The target is the Holliday junction resolvase from Iapetusvirus.

Target sequence: MFRRLPVDGNILRVVGIDPGSQSLGFSYFEHNIETNDPRLKFARTFHAESVMKSNPRFDIFGVRGKRLRLCGEFITRQLTELNPHIVCCEDAYLGRFPAAFRSLVEGVVCIQNAVYAWNEETRLWLVDPPTAKIAVGAPGRGGGKDAVRDALLKNKDFAFEVEVDLLDEHSVDSVAIGWWGLKRWIEENQPE

Starting minibinder sequence: MSRYTASEIYDLMRRFFSNLGDVSDSDVKRMMEIMRDLLQSGDPADMELLSILLDFFDRVMEAR

All structures and binding outcomes here were predicted computationally, and none was measured in an experiment.

## Step 1: R36A and L39S

With the binder substitutions R36A and L39S, predicted affinity decreased sharply. In binder helix 2, Arg36 had formed a salt bridge with target Asp91, hydrogen-bonded to the Ala92 backbone and rested against Phe101, while binder Leu39 had met target Val108. The variant could not be placed reliably, perhaps because the shorter side chains no longer reached these partners.

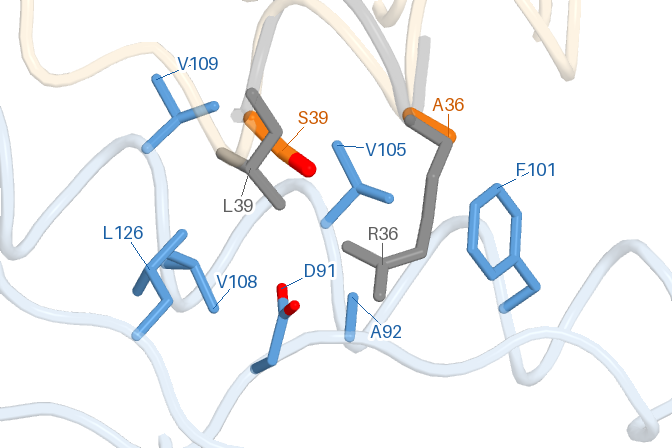
R36A and L39S overlaid on the earlier pose, with old side chains gray, new ones orange and target residues, including Asp91, Phe101 and Val108, blue. The close-ups each come from a single predicted structure, whose polar contacts are dashed; the discussion ignores those that don't recur across predictions.

## Step 2: M61Q

M61Q, in helix 3 of the starting design, caused a large decrease in predicted affinity. Binder Met61 had only grazed target Pro98, yet no dependable complex emerged with glutamine. So faint a contact does not explain the loss.

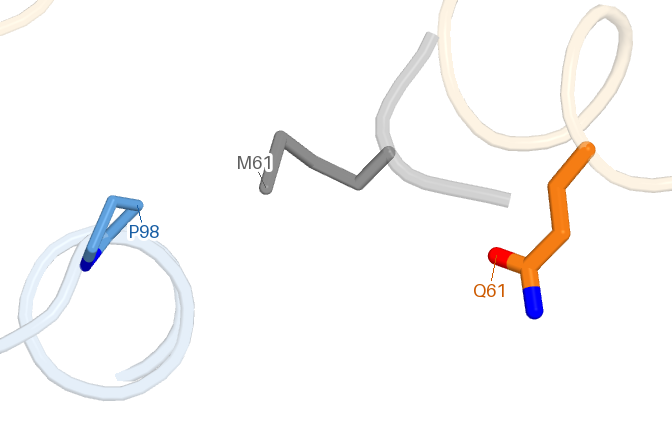
M61Q overlaid on the earlier pose beside target Pro98.

## Step 3: M47I

M47I increased predicted affinity and was carried forward. Both methionine and isoleucine leaned from helix 3 against target Gln112, so the contacts offer no clear explanation. Isoleucine is less flexible and may have cost less to hold in place.

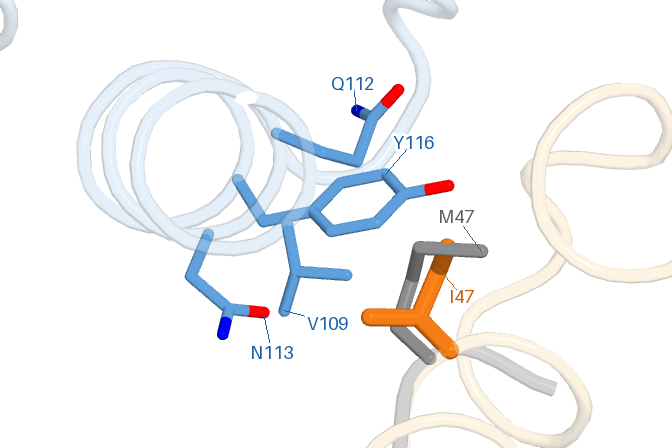
M47I with target Val109, Gln112, Asn113 and Tyr116.

## Step 4: M32D and D58N

After M32D and D58N, predicted affinity fell steeply, and the binder's placement became uncertain. Its Met32 had nestled among target Leu94, Pro98 and Phe101, and its Asp58 had formed a salt bridge with target Arg102. Burying a charge in a hydrophobic patch or neutralizing an ion pair could each have been costly.

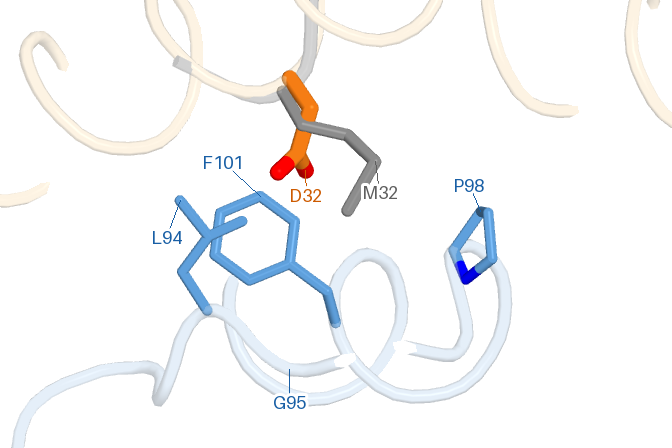
M32D overlaid on the earlier pose near target Leu94, Pro98 and Phe101.

## Step 5: M32I, G42N, F57V and D58F

Combining M32I, G42N, F57V and D58F greatly decreased predicted affinity. Besides the Met32 and Asp58 contacts, this put at risk binder Gly42's backbone hydrogen bond to target Tyr116 and binder Phe57's fit against target Pro98 and Arg102. No convincing binding arrangement resulted, and the blame cannot be divided among the substitutions.

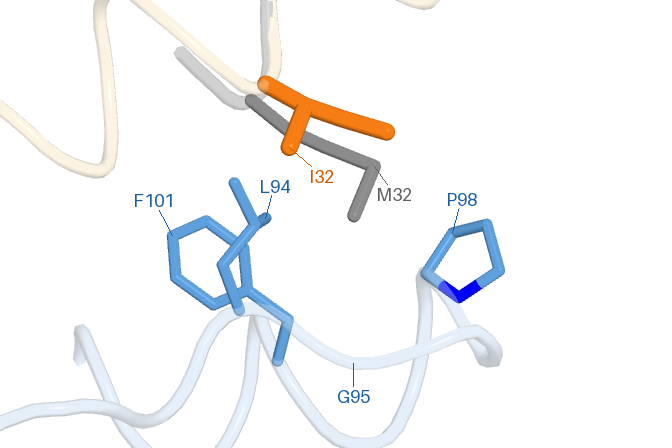
M32I superimposed on the earlier pose with target Leu94, Pro98 and Phe101.

## Step 6: G42P

G42P, in the loop between binder helices 2 and 3, lowered predicted affinity. The backbone hydrogen bond to target Tyr116 disappeared, and proline merely brushed Tyr116 and Arg123. Glycine permits unusual backbone angles, which that bond may have required.

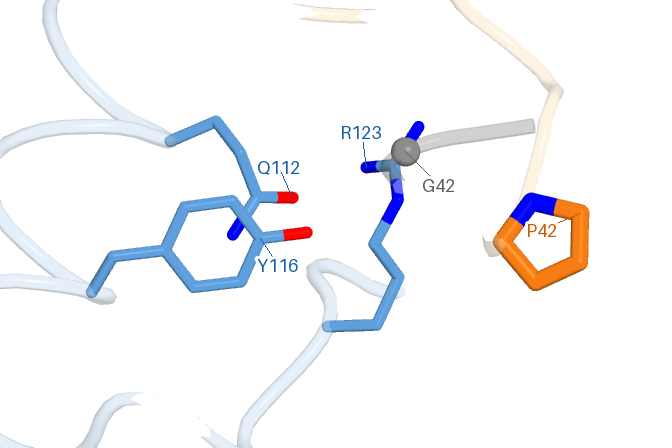
G42P near target Gln112, Tyr116 and Arg123.

## Step 7: M35I

M35I brought a steep drop in predicted affinity and left the binding mode unresolved. Met35, in binder helix 2, had lain against target Phe101. Both side chains are hydrophobic, so shape probably mattered: long, flexible methionine may follow an aromatic ring more closely than branched isoleucine.

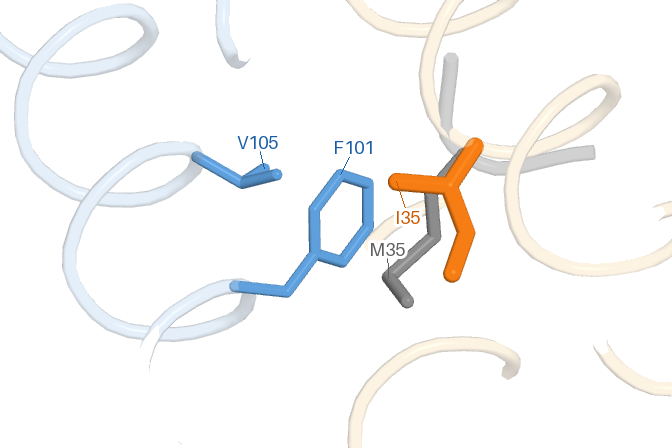
M35I beside target Phe101 and Val105.

## Step 8: R36H and D43Q

Together, R36H and D43Q raised predicted affinity, and both were kept. In the preceding design, binder Arg36 had rested only on target Leu94, whereas His36 hydrogen-bonded to Asp91 and fitted against Asp91, Leu94 and Phe101. In the binder's loop, Gln43 gave up Asp43's salt bridge with target Arg123, only skimming it and Tyr116. Histidine's compact polar ring may have outweighed that loss, although neither substitution was tested alone.

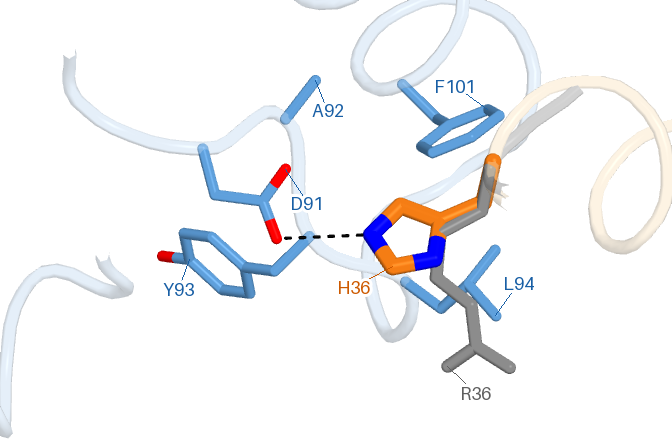
R36H with target Asp91, Leu94 and Phe101.

## Step 9: G42K and Q43R

The loop substitutions G42K and Q43R decreased predicted affinity relative to the best design so far. Binder Lys42 lay against target Arg123, and the backbone hydrogen bond moved there from Tyr116. Binder Arg43 remained peripheral. Losing glycine, or adding positive charge near a target arginine, may have been responsible.

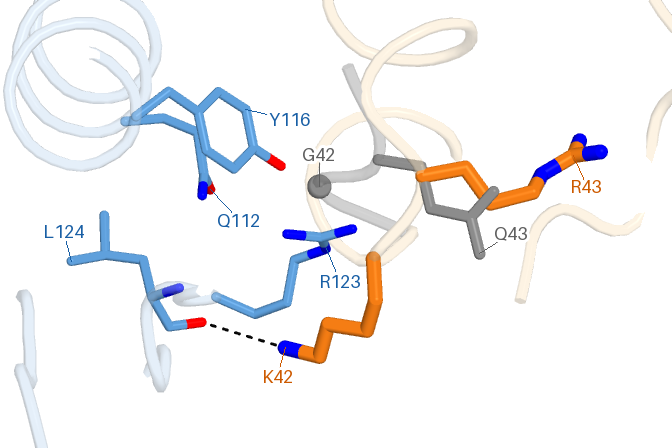
G42K and Q43R near target Tyr116 and Arg123.

## Step 10: L54V

With L54V, predicted affinity declined. From binder helix 3, Leu54 had spanned target Arg102, Val105 and Glu106, but valine reached only Arg102. The smaller side chain apparently covered too little of the target helix.

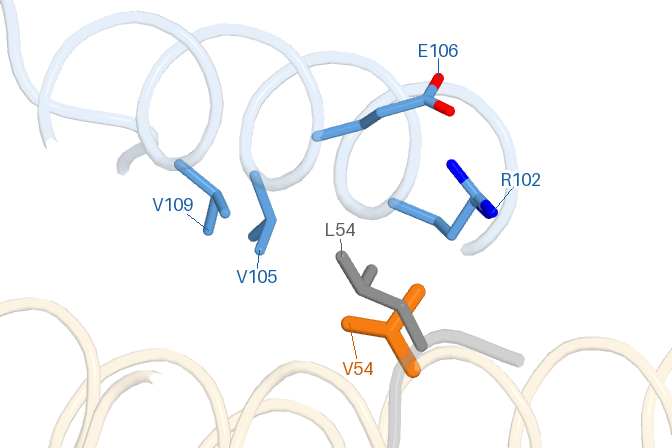
L54V facing target Arg102, Val105 and Glu106.

## Step 11: I47Q and F57Y

I47Q and F57Y produced a large decrease in predicted affinity, with no trustworthy placement of the binder. Its Ile47 had contacted target Gln112, and its Phe57 had covered target Pro98 and Arg102. Both substitutions added polar groups, which may have been costly to bury, but their effects cannot be separated.

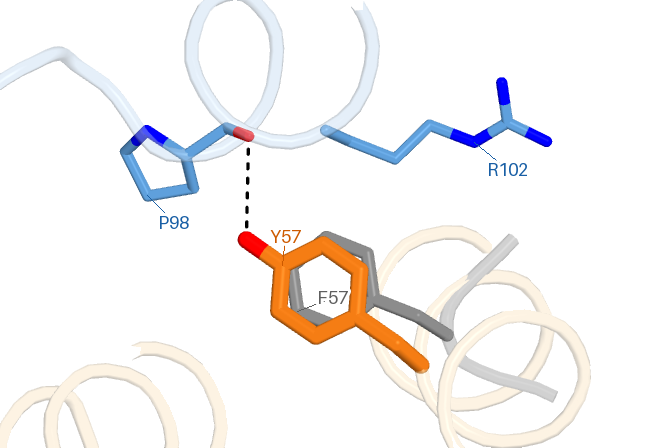
F57Y beside target Pro98 and Arg102.

## Step 12: T5S, K29R and P44R

When T5S, K29R and P44R were introduced, predicted affinity increased, making this the best design so far. Unlike the lysine before it, binder Arg29 settled against target Leu94 and hydrogen-bonded to the Gly95 backbone. Binder Arg44 preserved proline's packing against target Tyr116 and added a backbone hydrogen bond to it. Either gain could have helped, while binder position 5 had no consistent partner before or after.

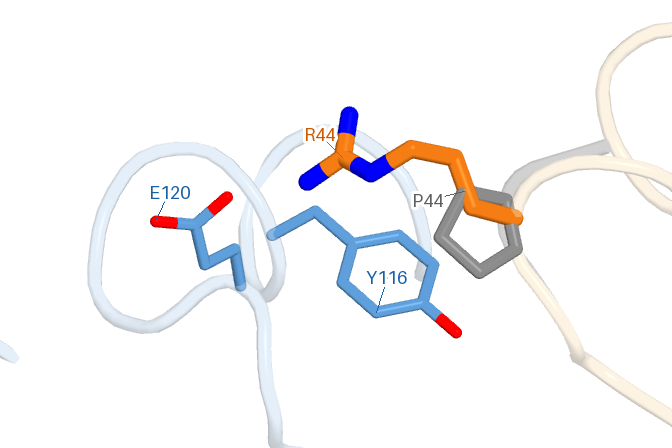
P44R with target Tyr116 and Glu120.

## Step 13: R29A, Q40R, R44P and L54M

R29A, Q40R, R44P and L54M jointly decreased predicted affinity. The contacts just gained at binder positions 29 and 44 vanished, as did binder Asp58's packing against target Arg102. Binder Arg40 replaced glutamine's hydrogen bond to target Asp91 with a salt bridge, and binder Met54 reached target Glu106, which leucine by then no longer did. These additions apparently did not offset the losses.

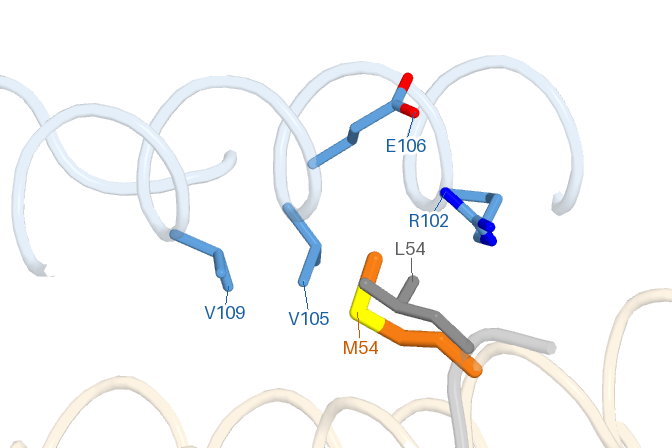
L54M facing target Arg102, Val105 and Glu106.

## Step 14: V28T, I47Q and D58E

Following V28T, I47Q and D58E, predicted affinity dropped sharply, and the complex could not be modelled with confidence. Binder Val28 and Ile47 had met target Pro98 and Gln112, respectively, and both became polar. Glutamate kept the charge that binder Asp58 had offered target Arg102, but on a longer side chain. Added polarity or altered geometry might account for the result.

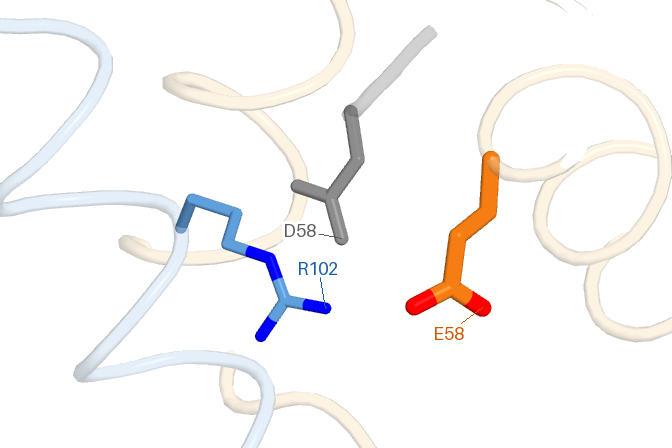
D58E overlaid on the earlier pose beside target Arg102.

## Step 15: E33V, Q43G, S51Q and L54M

E33V, Q43G, S51Q and L54M increased predicted affinity and were retained. Binder Gln51 pressed against target Val109, which serine had scarcely reached, and binder Met54 added target Glu106 to its Arg102 and Val105 contacts. Binder positions 33 and 43 stayed marginal, while Asp58 lost its packing against target Arg102 but kept the salt bridge. Longer side chains on helix 3 plausibly helped, though L54M also appeared in step 13 and cannot be credited alone.

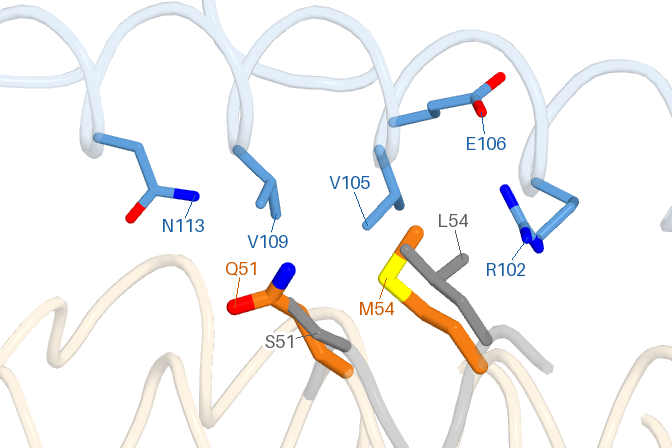
S51Q and L54M with target Arg102, Val105, Glu106 and Val109.

## What the predictions favor

The best design overall came from step 15, with far higher predicted affinity than the start. It carried T5S, K29R, E33V, R36H, D43G, P44R, M47I, S51Q and L54M.

Final sequence: MSRYSASEIYDLMRRFFSNLGDVSDSDVRRMMVIMHDLLQSGGRADIELLQILMDFFDRVMEAR

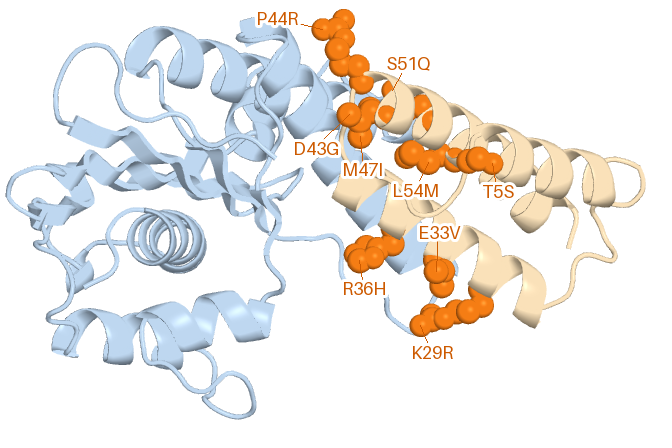
The whole final complex, with the target pale blue, the binder pale orange and side chains differing from the start as orange spheres.

The predictions favored a hydrophobic binder face: Val28, Met32, Met35, Phe57 and Met61 around target Leu94, Pro98 and Phe101, then Leu39, Ile47, Leu50 and a long residue at 54 along the target helix from Arg102 to Gln112. Favored designs bordered this face with polar partners: His36 and Gln40 for target Asp91, Arg29 for the target's Gly95 backbone, and Asp58 for target Arg102. They also placed Gln51 against target Val109, and a flexible Gly42 with Arg44 beside target Tyr116.

Single substitutions argued against isoleucine at binder position 35, proline at 42, valine at 54 and glutamine at 61. Combined substitutions suggested, less directly, avoiding polar or charged replacements on the hydrophobic face.